Student: The target is the lactose-specific EIIA component of the Enterococcus PTS system.

Target sequence: MMGFQIIGVAGDAFDYFFEGARLYLTDEKEAAEESIKAGQALLAQVHTLQTKLIQAEANEEEVPYSVIMSHAQDHLTIAISWGRYCELLLQGGNVHA

Starting binder: MSAAAERRRLEELLAEARELQAKKPRPITAMLITLIESKLHENDEDQFALIIELAEKIIKKYQ

In silico complex, binder last:
């Protein structure tokens, strides 16, 4: 089920972003950057899934919508927001120098 | 169409999709909004033309 895939991958992306922020705040900046990049790669994977779903809807195919798909969107929004926060951390670290 | 023109078109489509979502929330419109926002943020120019085409179809379907 694509909804469960989105939830799982977005959740993993969030975990990487949270760990990246934690590492950054403990001055482990190289490890933080690696963790943030891993989260970003997972978000790119979710965007591929989103594109396929939107394409199916645009082609008038039956898209299996459910409460799970609404929750998938919520999890994705959270993961994206944390990814953008991590980007600010990395940019802010560079400006402090 | 240049990447800059495609970016401007995506920003227009994003505004239209947000308008649709405000009038009647739908999971597909929310997902489209999130996809457009992410592609603009990532500046994934190779994907712009595809996302424009999909966004136009979805908006036309539900406007």
């Amino acid at each position: 089920m694509m909804g469960f895939q989105i939830i799982g991958v977005a959740g993993d992306a969030f975990d990487y972003f949270f760990e990246g922020a934690r590492l950054y705040l403990t001055d482990e900046k190289e490890a933080a950057e690696e963790s943030i990049k891993a989260g970003q790669a997972l978000l790119a994977q979710v965007h591929t899934l989103q594109t396929k779903l939107i394409q199916a809807e645009a082609n008038e195919e039956e898209v299996p919508y459910s409460v799970i798909m609404s929750h998938a969107q919520d999890h994705l929004t959270i993961a994206i927001s944390w990814g953008r926060y991590c980007e600010l951390l990395l940019q802010g670290g560079n400006v402090h120098a | 169409m240049s990447a800059a023109a495609e970016r401007r078109r995506l920003e227009e489509l994003l505004a239209e999709a947000r308008e649709l979502q405000a009038k009647k929330p739908r999971p597909i419109t929310a997902m489209l909004i999130t996809l457009i926002e992410s592609k603009l943020h990532e500046n994934d120019e190779d994907q712009f033309a595809l996302i424009i085409e999909l966004a136009e179809k979805i908006i036309k379907k539900y406007q």

Tutor: Every structure and outcome here is computed; none comes from measurement.

Student: The first candidate makes the binder edits M31R, T34H and Y62Q. What do the old residues touch?

Tutor: On the target, M31 rests against Q50 and L53, with a backbone hydrogen bond to Q50. T34 hydrogen-bonds to Q73 and touches L76, and Y62 hydrogen-bonds to E57. The candidate ranks far lower than the start, which remains the reference, and no reliable complex emerges. Arginine may suit a partly greasy site poorly, but any of these edits could be responsible.

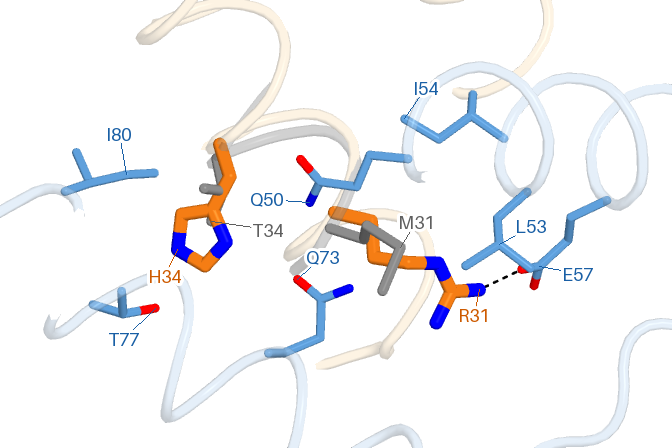
M31R and T34H near target Q50, L53 and Q73, with old side chains gray, new ones orange and target residues blue. In every panel, a dashed line is a polar contact in that particular model; the text counts only contacts that most of the models share.

Student: What about R26K with K39R?

Tutor: Binder R26 sits in a loop without lasting target contact, and K39, on helix 2, grazes target H47. This pair scores above the start and becomes the reference. R39 also brushes target T51, and binder L35 gains contact with target Q50. Arginine's reach may help, though neither edit is tested alone.

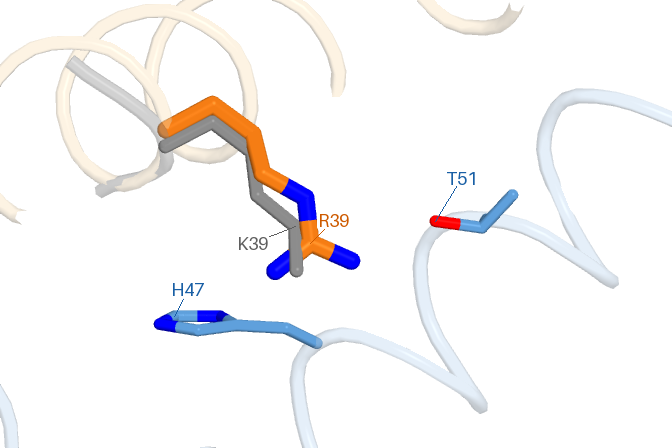
K39R beside target H47 and T51.

Student: And A30G with L54E?

Tutor: Binder A30 touches target Q73, while L54, on helix 3, lies against target I54 and Q55. Together the edits are predicted to be harmful. G30 makes a backbone hydrogen bond to Q73, but E54 loses target I54. Removing hydrophobic contact could be costly, as could putting flexible glycine in a helix.

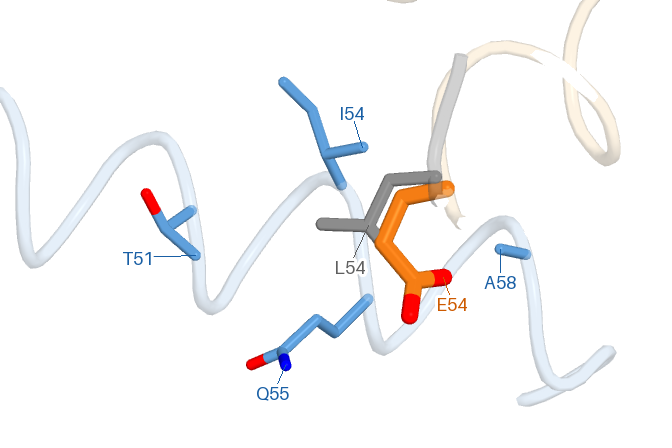
L54E with target T51, I54, Q55 and A58.

Student: Suppose that leucine changes alone, as L54F?

Tutor: Starting from the same contacts with target I54 and Q55, the candidate ranks lower. The ring keeps both and adds target A58, but binder M31 loses target I6, and binder K61 loses its hydrogen bond to target E57's backbone. The extra bulk may shift the fit.

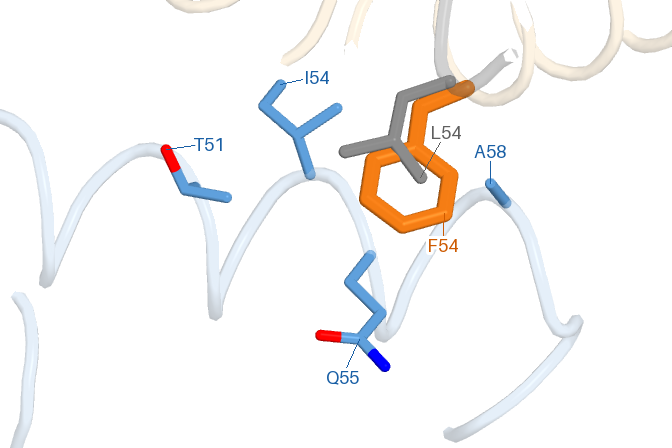
L54F with target T51, I54, Q55 and A58.

Student: What happens with I28S and K61Y?

Tutor: Binder I28 nestles among target I54, E57, Y65 and M69; K61 forms a salt bridge with E57 and bonds to its backbone. The candidate scores far below the reference, without a dependable binding mode. Giving up both a hydrophobic anchor and a charge pair is the likely cause.

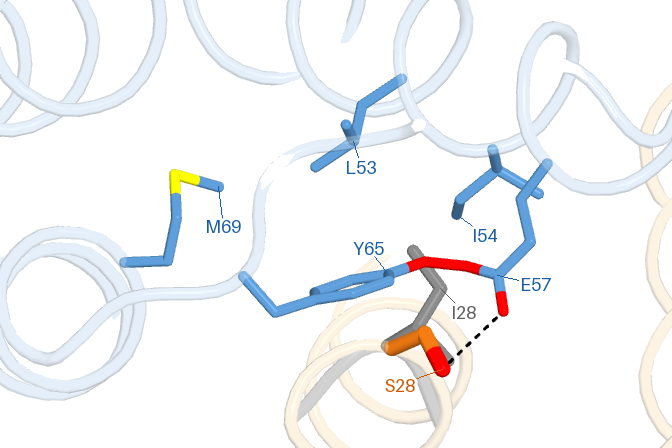
I28S among target L53, I54, E57, Y65 and M69.

Student: How does I51T fare?

Tutor: Binder I51, on helix 3, only skims target T51. The edit is predicted to be helpful and is carried forward. The new threonine has no lasting target contact, but binder R39 now hydrogen-bonds to target T51, perhaps because the smaller neighbor leaves room.

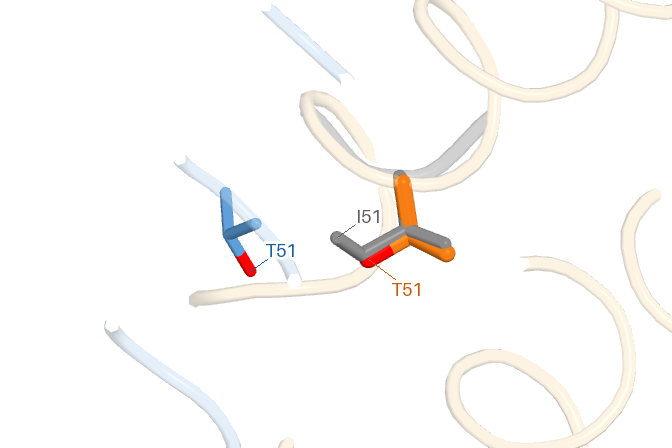
Binder edit I51T near target T51.

Student: Next come M31Q, H41Y and K61R.

Tutor: Binder M31 contacts target I6, Q50 and L53. H41 lies against target R84 and hydrogen-bonds to E87, and K61 pairs with target E57. This combination is predicted to bind more weakly. Y41 and R61 preserve those interactions, whereas Q31 trades hydrophobic packing for hydrogen bonds to target Q50 and Q73. That trade is the plausible culprit, though it isn't isolated.

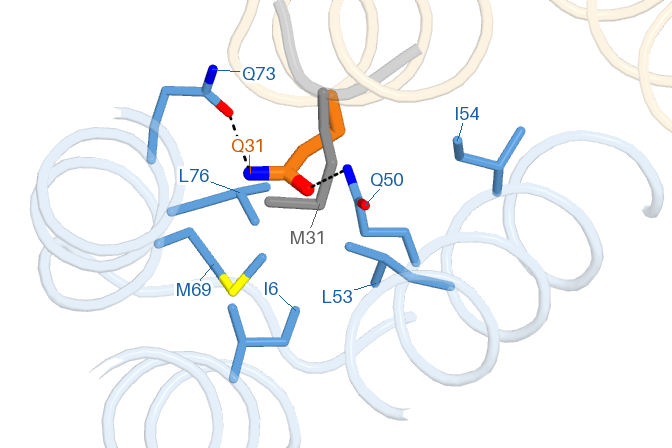
M31Q with target I6, Q50, L53 and Q73.

Student: What of A17L, K24R and L50K?

Tutor: Binder A17, on helix 1, and K24, in the loop, make no lasting target contact; L50 touches target T51. The candidate ranks higher and becomes the reference. K50 keeps that contact and hydrogen-bonds to target Q55, while binder L54 takes over from L35 in touching target T51. Lysine can both pack and bond, which may suit this polar spot, but the other edits could contribute.

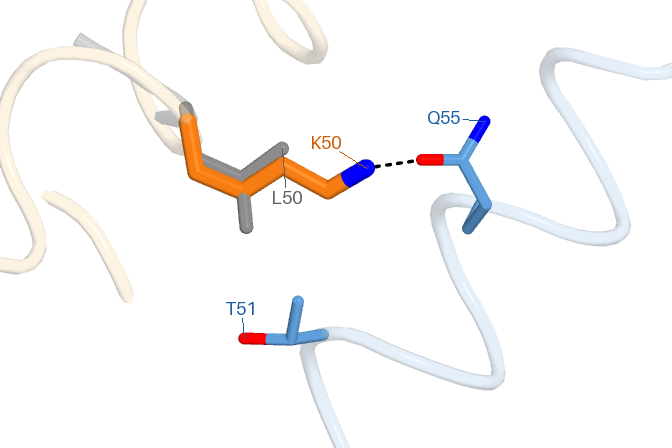
L50K beside target T51 and Q55.

Student: And L32K with H41K?

Tutor: Binder L32 leans on target I54, and H41 meets target R84 and E87. This candidate ranks far lower, and the prediction settles on no trustworthy complex. One lysine probably puts charge against a hydrophobic surface and the other near positive R84; their effects can't be separated.

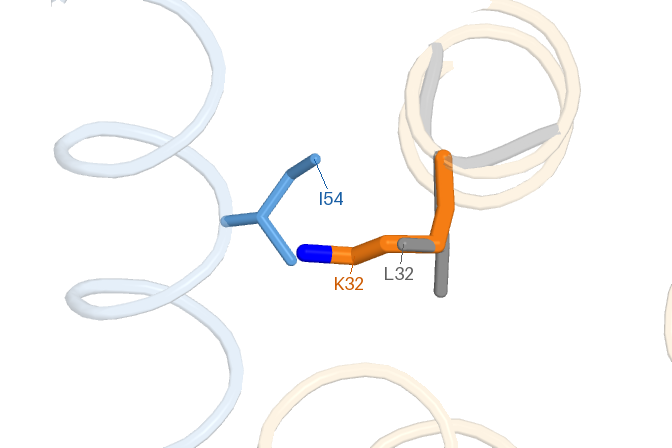
L32K near target I54, with the variant laid onto the earlier design's pose.

Student: What does R39T do alone?

Tutor: In the reference, binder R39 only brushes target H47 and T51. The edit is predicted to be very harmful. T39 makes no lasting contact, binder E42 loses its hydrogen bond to target H47, and binder P27 and I28 lose target M69. A long, positive side chain may steady the arrangement, though its light contacts don't explain so large a drop.

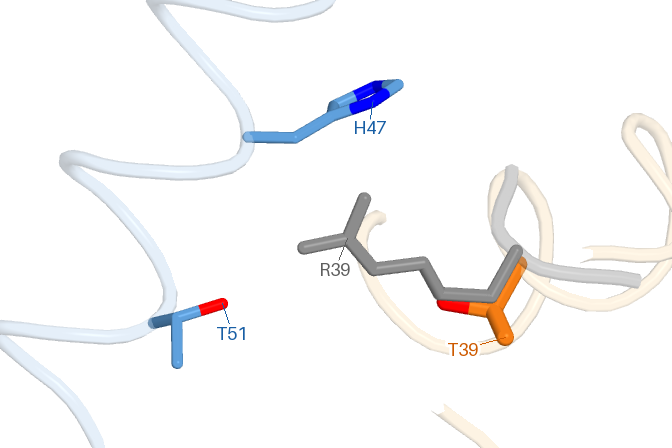
R39T near target H47 and T51.

Student: Then I58L?

Tutor: Binder I58, on helix 3, fits against target I54, E57 and A58. The leucine version scores below the reference. It merely grazes E57, suggesting that shape matters even at equal size.

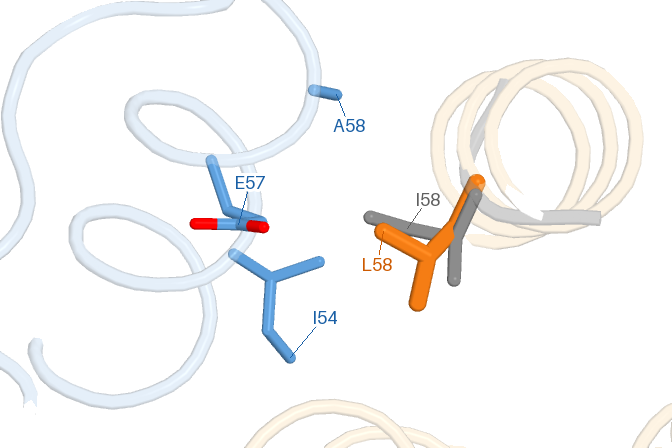
I58L with target I54, E57 and A58.

Student: And I58V?

Tutor: It replaces the same isoleucine on that patch, and also ranks lower. Valine only skims target I54 and A58, and binder K50 loses its bond to target Q55. Isoleucine's branching and length both seem to count.

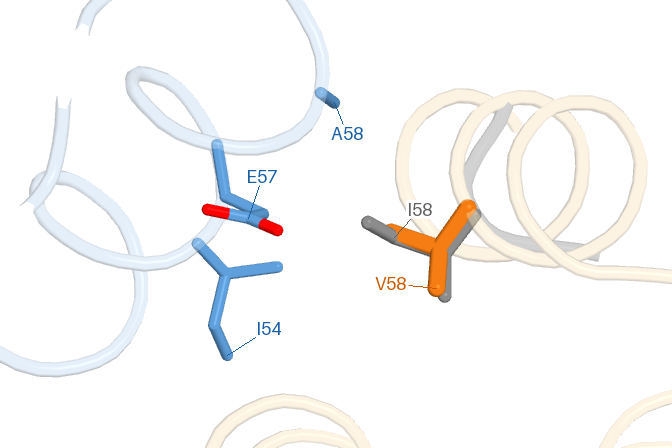
I58V with target I54, E57 and A58.

Student: What about A30L with M31Q?

Tutor: Binder A30 touches target Q73, and M31 packs against target I6, Q50 and L53. Predicted binding is weaker with this pair. L30 still touches Q73, while Q31 again swaps packing for hydrogen bonds, and binder I28 loses target M69. The repeat casts suspicion on glutamine at 31 without proving it responsible.

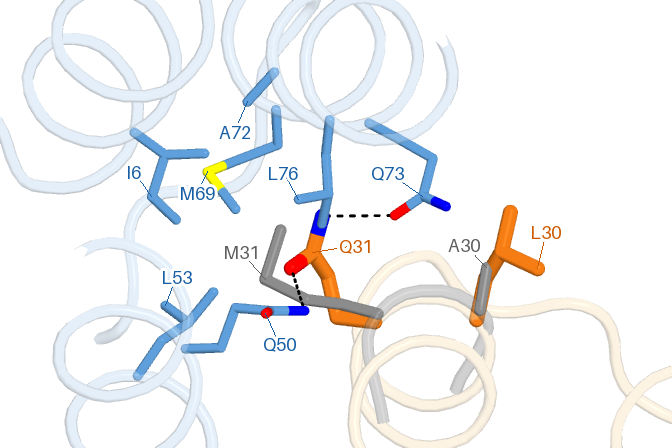
M31Q and A30L near target I6, Q50, L53 and Q73.

Student: How about E6K, F48Y and A49S?

Tutor: Binder E6, on helix 1, and F48 and A49, on helix 3, have no lasting target contact. The edits are predicted to be harmless but bring no gain, so the reference stays. The new residues stay off the target too, which likely explains it.

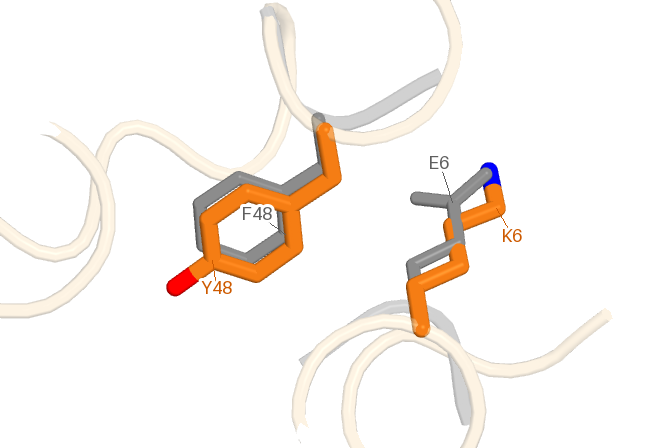
E6K and F48Y, with no target residue close enough to draw.

Student: And A30Q?

Tutor: The binder's alanine touches target Q73. The candidate ranks about level with the reference and isn't kept. Glutamine makes the same contact, so this position appears to have spare room.

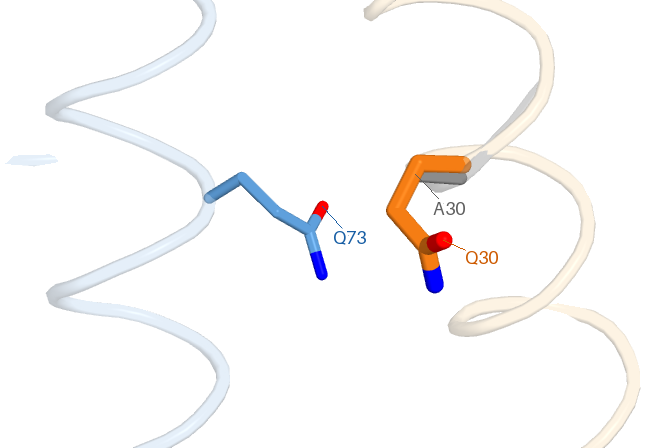
A30Q beside target Q73.

Student: What about H41R?

Tutor: Binder H41 rests against target R84 and E87, hydrogen-bonding to the latter. This edit is predicted to be harmful. Arginine loses E87 and brings its charge close to R84, so repulsion is a likely reason.

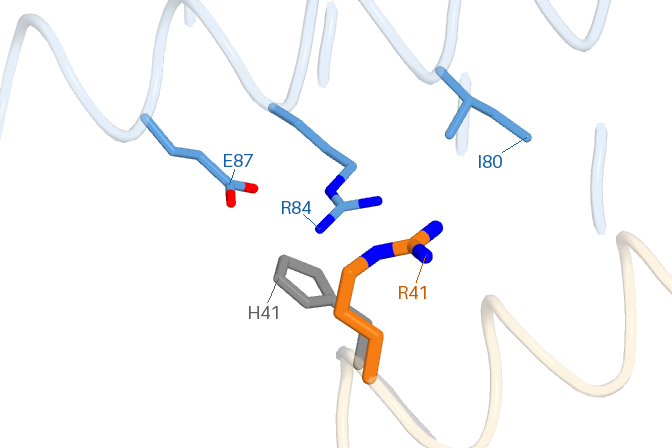
H41R with target I80, R84 and E87.

Student: Which design is best overall?

Tutor: The one carrying R26K, K39R, I51T, A17L, K24R and L50K. It ranks far higher than the start, with a confidently predicted interface.

Final binder: MSAAAERRRLEELLAELRELQAKRPKPITAMLITLIESRLHENDEDQFAKTIELAEKIIKKYQ

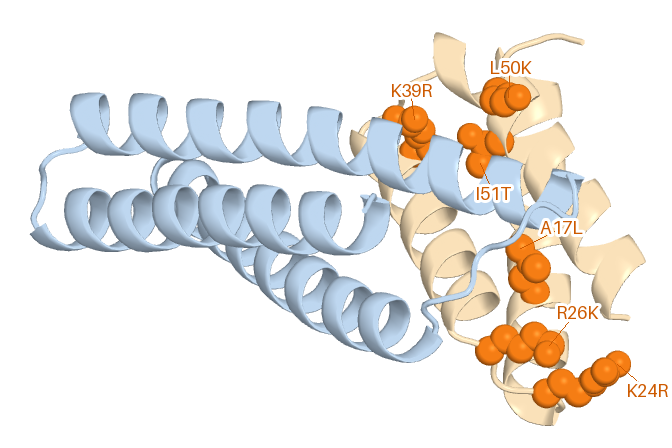
The final complex, target pale blue and binder pale orange, with side chains that differ from the start as orange spheres.

Student: So what does this target want from a binder?

Tutor: The predictions favor well-fitted hydrophobic side chains around target L53, I54 and M69: binder I28, M31, L32, L35, L54 and I58. Single edits support leucine over phenylalanine at 54 and isoleucine at 58; evidence for the rest comes from combined edits or contacts alone.

Around that core, they favor polar partners: binder T34 for target Q73, H41 for E87, E42 for H47, K50 for Q55, and K61 and Y62 for E57. Near target T51, they prefer arginine at binder 39 and threonine at 51, despite little direct contact.

They argue against polar or charged replacements in the core, positive charge beside target R84, and shortening binder R39 to threonine.